Q: The target is a VOC family protein from Chitinophagaceae.

Target sequence: MKKLLVAAAFFLLAFLPPARAQKKPRINHIALSVAQLERSRVFYQEVIGLDTIPEPFHDGRHVWFAVGDAAHLHLIQNPPPIEIPSKNTHLCFSVADIKAFVATLQKRKIAFEDWPGKSGAITTRTDGIHQVYLKDPDGYWVEINDDYK

Starting minibinder: QKEEEIKEKIKNLVLEFMALIKNPSEEDKKYYLELGRRYYELMKKTGNYEKYMKQFIERLANYAQYPLLLSEEEEERRRRRRR

Backbone model:
């Protein structure tokens, strides 16, 4: 009788997997064109404190860094554009102890400023997060804050 | 003439800043001479010579602060040799 076949069809349809929703995208990496690869490597590794990771090109023009658990920063040796983005366009890294980070900048005599541009000052954001801003060797803006999670 | 004077000033600024840099590379020099040429073309295109000369000098000054950047370990090693 057709009732058993109809019931079997509904049963099979009930076991079809639901359509999978695509997960939200995540940042995979940011890439920067840098004029002098070694000088930029030293900045991001020794000043910012990132660790290098393997990269697949092996052509002397790439350095990759781990950023958190799942993202990278990629340095690519090329002439950067003549116009460097304003302070409103910047990378941001969080550190657990911004006072210790700032002390390192002071020891190395690296210029830094608050958001309005006051030399050697720290911004306290309205949510209590502290921020400083500095330029990398090409003049790209970098924020360091203490919103470490 | 004014144009040649500005080109010579740009060249001399690059050489002066490169002379302040420890272990400068020929690639550094070539890049900053080319950047100077690109700033000069922007000066000509816009007529804003003072503005873009200032920006070029600021780019050179920013660059110069990082050629002296060393790791803490390298700095400590150099301090020990000087003592």
């Amino acid at each position: 009788m057709k009732k058993l076949l109809v019931a079997a069809a509904f049963f099979l349809l009930a076991f079809l997997p639901p359509a999978r929703a695509q997960k939200k995208p995540r940042i995979n990496h940011i890439a920067l064109s840098v004029a002098q690869l070694e000088r930029s490597r030293v900045f991001y590794q020794e000043v910012i404190g990132l660790d290098t990771i393997p990269e697949p090109f092996h052509d002397g023009r790439h350095v990759w860094f781990a950023v958190g658990d799942a993202a990278h920063l990629h340095l690519i040796q090329n002439p950067p554009p003549i116009e460097i983005p304003s302070k409103n366009t910047h990378l941001c890294f969080s550190v657990a102890d911004i006072k210790a980070f700032v002390a390192t900048l002071q020891k190395r005599k690296i210029a830094f400023e608050d958001w309005p541009g006051k030399s050697g000052a720290i911004t306290t954001r309205t949510d209590g997060i502290h921020q400083v801003y500095l330029k990398d060797p090409d003049g790209y803006w970098v924020e360091i804050n203490d919103d470490y999670k | 003439q004014k144009e040649e004077e500005i080109k010579e000033k740009i060249k001399n600024l690059v050489l002066e800043f490169m002379a302040l840099i420890k272990n400068p590379s020929e690639e550094d020099k070539k890049y900053y001479l080319e950047l100077g040429r690109r700033y000069y073309e922007l000066m000509k295109k816009t007529g804003n010579y003072e503005k873009y000369m200032k920006q070029f000098i600021e780019r050179l000054a920013n660059y110069a602060q990082y050629p002296l950047l060393l790791s803490e370990e390298e700095e400590e090693r150099r301090r020990r040799r000087r003592r």

A: Every structure and outcome here is a computed prediction, not a laboratory measurement.

Q: What does E27P do in the binder's second helix?

A: Predicted binding is weaker. E27 only grazes the target's Q36, but the mutant cannot be placed reliably on the target. Proline may disturb the helix.

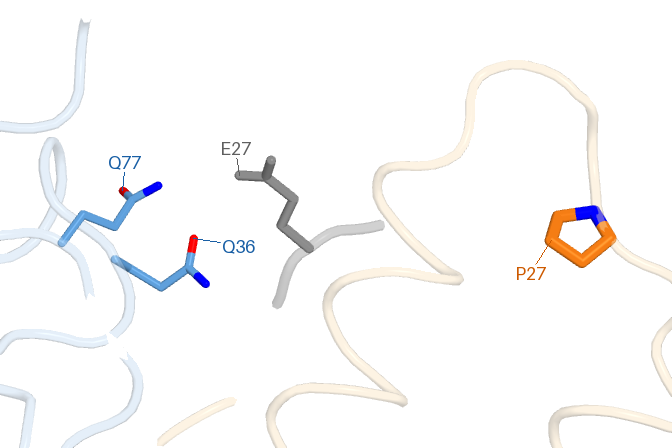
E27P overlaid on the parent's pose near target Q36 and Q77, with the old side chain gray, the new one orange and target residues blue. Throughout, dashed lines are the polar contacts of just the one model drawn; only those that persist from model to model count as bonds in the text.

Q: What about D28E in that helix, with Y63R and S71G in the third?

A: The calculation strongly disfavors this mutant, and its placement is uncertain. In the parent sequence, D28 hydrogen-bonds to the target's Q36 and forms a salt bridge with its R39. Y63 also rests against R39, while S71 has no regular partner. An arginine beside R39 might be repelled, though no swap is isolated.

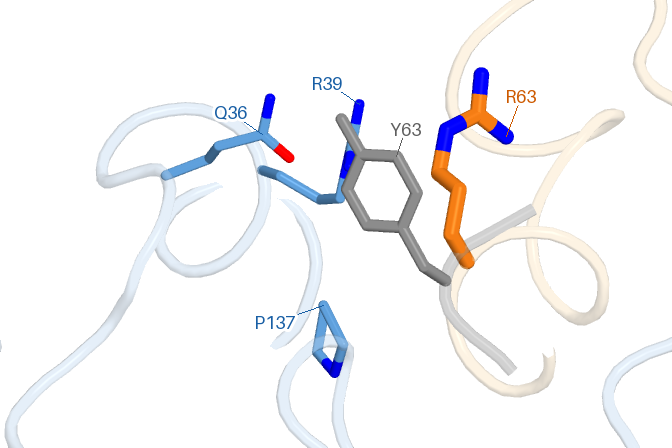
Y63R with target Q36, R39 and P137.

Q: And E27G alone?

A: It is a poorer predicted binder, again without a dependable pose. Glycine and proline both tend to destabilize helices, so this position may matter more for shape than for contact.

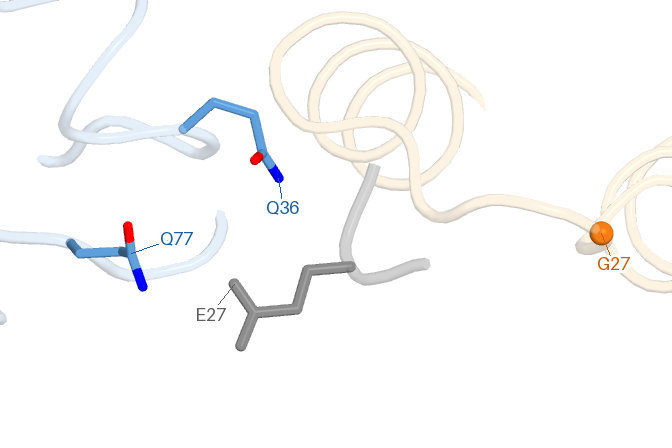
E27G overlaid on the parent's pose near target Q36 and Q77.

Q: How do K11E, I21L and Y31E fare together?

A: Predicted binding weakens, and no clear pose emerges. K11 in the first helix and I21 in a loop make no lasting contact, but Y31 in the second helix lies against the target's A35, P79 and P80. A charged glutamate plausibly suits that nonpolar patch poorly.

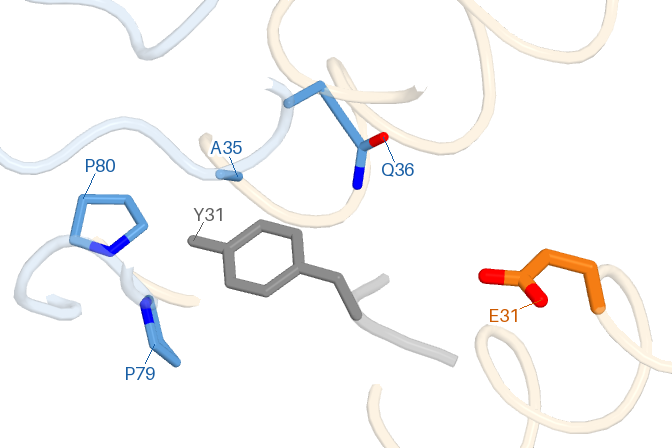
Y31E overlaid on the parent's pose near target A35, Q36, P79 and P80.

Q: What about R59A with Y63F, both in the third helix?

A: This is a much poorer predicted binder, with no trustworthy placement. R59 hydrogen-bonds to the backbone of the target's I82 and leans on I84, a reach alanine lacks. Y63 loses its hydroxyl too, so either swap could be responsible.

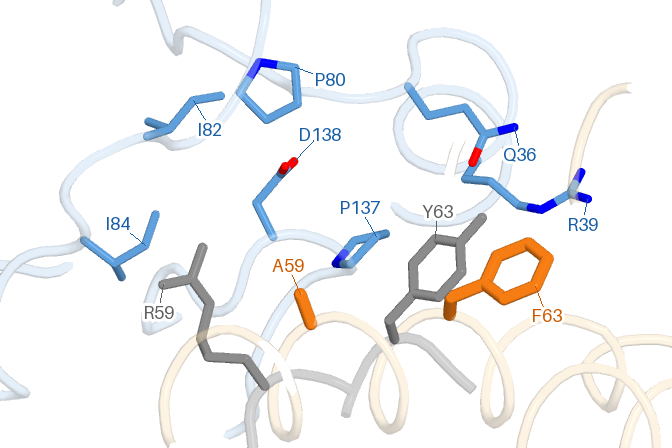
Y63F and R59A with target Q36, R39, P80, I82, I84, P137 and D138.

Q: And D28L with N62Y?

A: The calculation disfavors the pair and leaves the pose unresolved. Leucine cannot reproduce D28's polar bonds. N62, in the third helix, touches the target's K135 and hydrogen-bonds to the backbone of D136 and P137, where tyrosine may be too bulky.

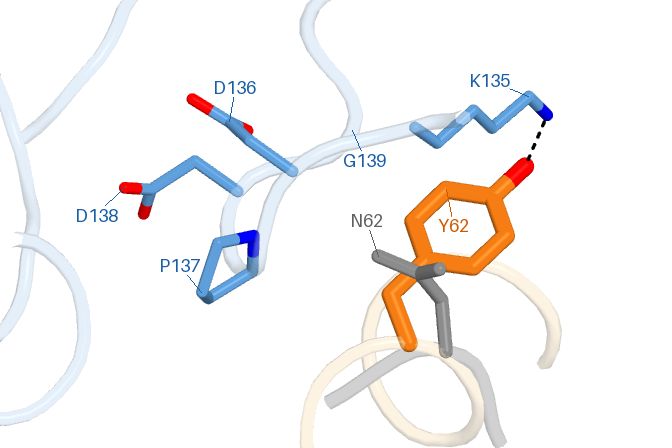
N62Y with target K135, D136, P137, D138 and G139.

Q: What does E73I do, farther along the third helix?

A: Predicted binding is stronger, and this becomes the parent sequence. E73 has no consistent partner, whereas isoleucine nestles against the target's V42, E46 and R108. It probably covers nonpolar surface while removing a negative charge near E46. Elsewhere, the binder's L70 takes over from L69 against V42.

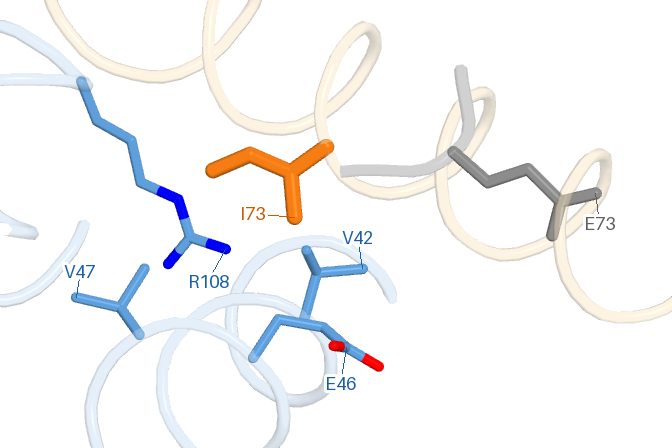
E73I with target V42, E46, V47 and R108, the old binder overlaid on the new pose.

Q: How about its neighbors, L69F and E74Q?

A: The mutant is a poorer predicted binder. F69 keeps leucine's contact with the target's I110 and adds V47 and R108. Q74, however, gives up glutamate's salt bridge to the target's R41 and its contact with V42. Those losses may outweigh relief from the like charges of target E38 and E46.

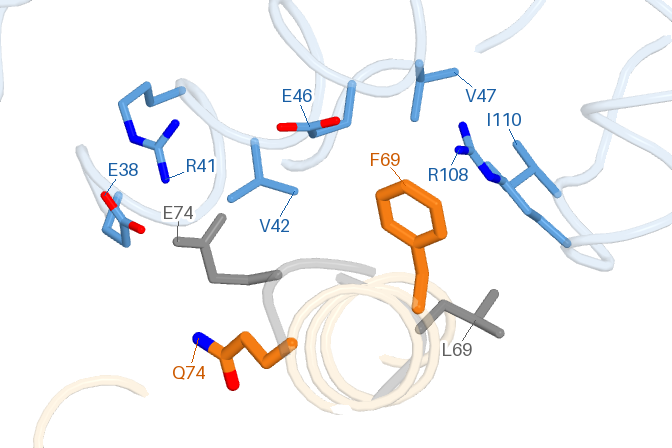
L69F and E74Q with target E38, R41, V42, E46, V47, R108 and I110.

Q: What happens with Y31F, A64L and P67A?

A: Predicted binding is much stronger, so all three enter the parent sequence. F31 keeps the ring against the target's A35 and also meets Q36. In the third helix, position 64 stays clear of the target, and A67 only brushes R39, where proline sat against it. The binder's Y63 now touches target A35 and P137 and hydrogen-bonds to D138. Removing proline may let the helix settle, but the credit cannot be divided.

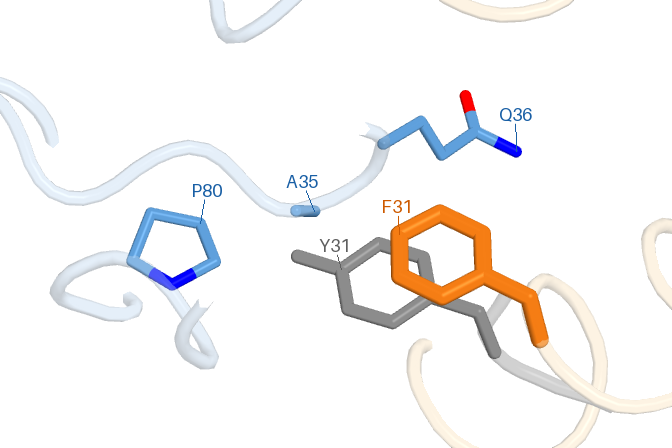
Y31F with target A35, Q36 and P80.

Q: And D28W, R38E and K51E?

A: They are heavily disfavored by the calculation. W28 still touches the target's Q36 and R39, but without the hydrogen bond or salt bridge. In the same helix, the binder's E38 stays against target I82 but loses arginine's hydrogen bond to the P80 backbone. Position 51, in the third helix, loses a faint contact with target E83. The missing polar bonds are the likeliest cost.

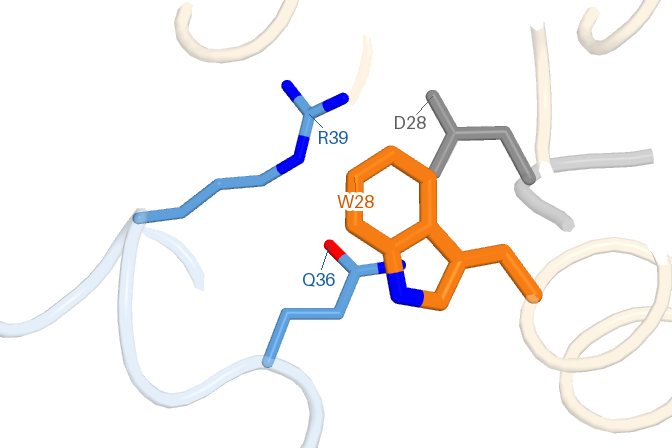
D28W with target Q36 and R39.

Q: What about R38I, R59Y and E74N?

A: Predicted binding is far weaker. I38 loses the bond to the target's P80 backbone and scarcely reaches I82. Y59 hydrogen-bonds to target D138 but abandons I82 and I84, while N74 loses the R41 salt bridge. Arginine's length and hydrogen-bond donors seem suited to this target loop, though the swaps are not separated.

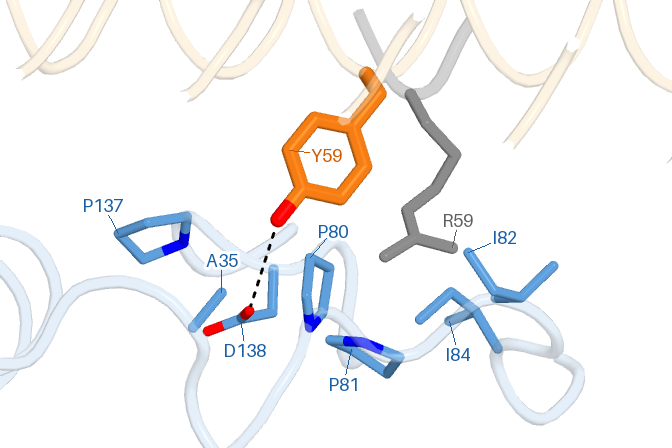
R59Y with target A35, P80, P81, I82, I84, P137 and D138.

Q: How do L70Y and R77K do in the third helix?

A: This is a better predicted binder, and it becomes the parent sequence. L70 lies against the target's R39, V42 and F43; tyrosine trades F43 for E38, perhaps because a ring with a polar tip suits this partly charged surface. K77 keeps arginine's salt bridge to target E46 and still sits near the positive R41. The binder's E74 loses its bridge to R41, so that bond appears dispensable here.

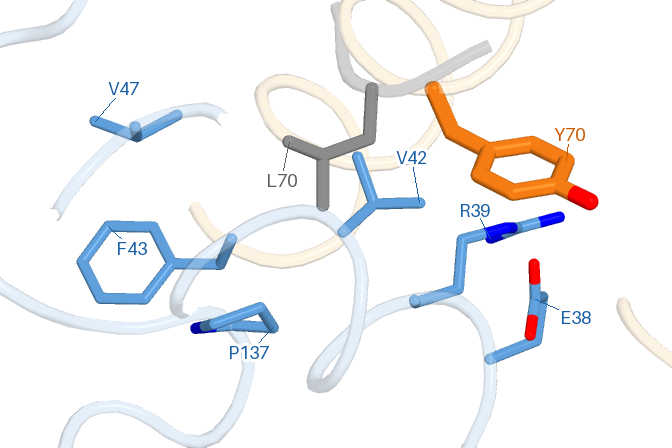
L70Y with target E38, R39, V42, F43, V47 and P137.

Q: And M18F in the first helix, with Y49T in the third?

A: Predicted binding drops sharply. Neither position holds a target contact before or after, yet the binder's Y63 loses its hold on target P137 and D138. The contacts don't show why; altered packing within the binder is one possibility.

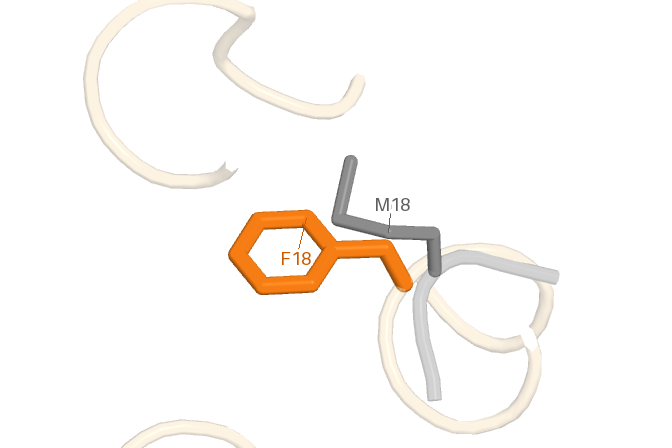
M18F, with no target residue close enough to draw.

Q: What does I73D do?

A: It makes a much poorer predicted binder. Isoleucine's contacts with the target's V42, E46 and R108 vanish, and aspartate puts a negative charge beside E46. Both acids tried here fare worse than isoleucine, suggesting a nonpolar site.

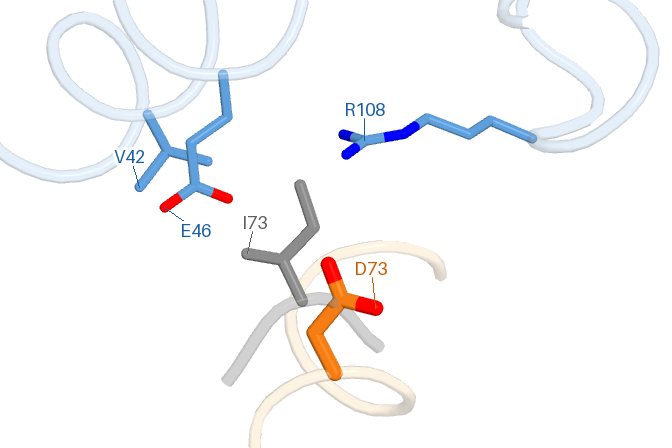
I73D with target V42, E46 and R108.

Q: How about N23K, L69F and R79E?

A: Predicted binding is about the same, and the parent sequence stays. Position 23 in a loop and 79 in the third helix remain off the target. F69 adds target V42 and V47 to leucine's R108 and I110, but the binder's I73 loses E46 and R108, and K77 loses its salt bridge. Gains and losses may cancel.

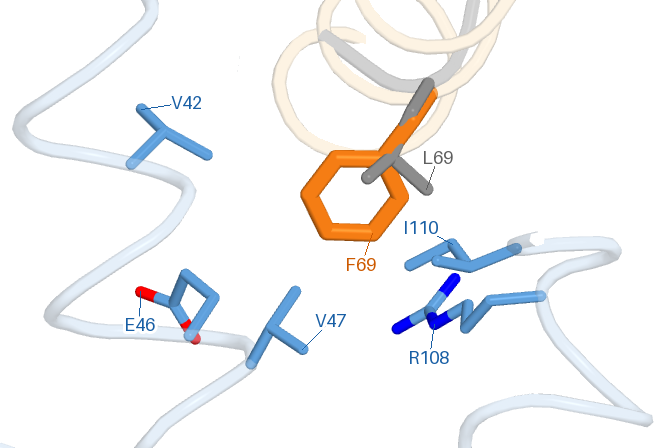
L69F with target V42, E46, V47, R108 and I110.

Q: And Y52L in the third helix?

A: The calculation disfavors it. Y52 both lies against the target's E83 and hydrogen-bonds to it, and the shorter leucine, lacking a hydroxyl, does neither. The binder's L42 loses touch with E83 as well.

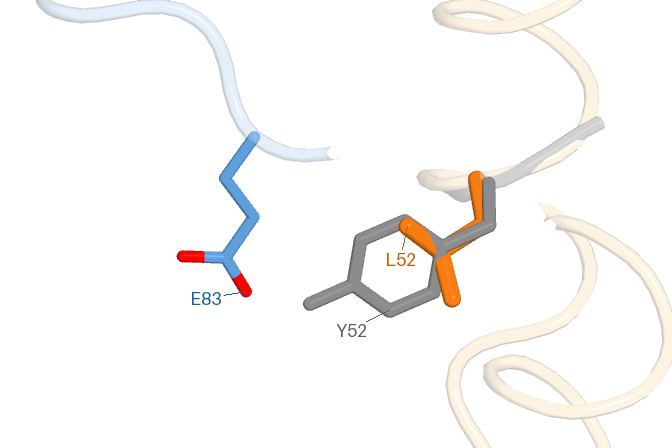
Y52L with target E83.

Q: Which design is best overall?

A: The one carrying Y31F, A64L, P67A, L70Y, E73I and R77K. It has a confident modelled interface and is a far better predicted binder than the start.

Final sequence: QKEEEIKEKIKNLVLEFMALIKNPSEEDKKFYLELGRRYYELMKKTGNYEKYMKQFIERLANYLQYALLYSEIEEEKRRRRRR

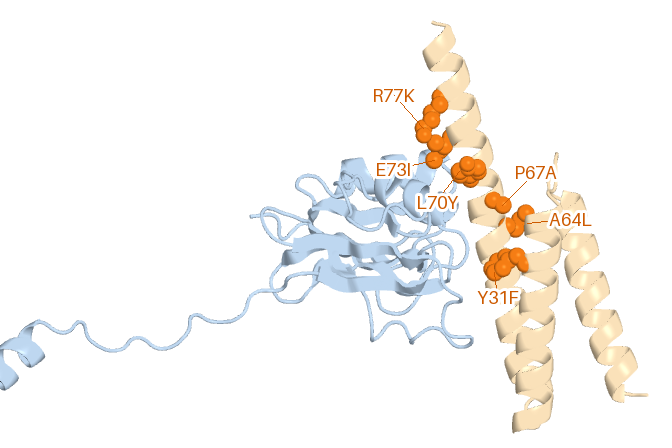
The final complex, target pale blue and binder pale orange, with side chains changed from the start as orange spheres.

Q: What does this target want from a binder?

A: The predictions favor a nonpolar side chain at binder position 73, against target V42, E46 and R108, and a tyrosine at 52 that bonds to target E83. Single swaps support both.

Combined swaps suggest keeping D28 for target Q36 and R39, R38 and R59 for the backbone of the target's P80 to I84 loop, and N62 and Y63 for its D136 to D138 loop. The favored design also has aromatic rings at 31 and 70, alanine instead of proline at 67, and a positive charge at 77 facing target E46. Y66, never swapped, spans target F43, I110 and K135 to P137.

The predictions argue against an acid at 73, proline or glycine at 27, and trading polar bonds for bulk. A larger ring at 69 brings no evident gain, and even swaps away from the interface, as at 18 and 49 together, can weaken predicted binding.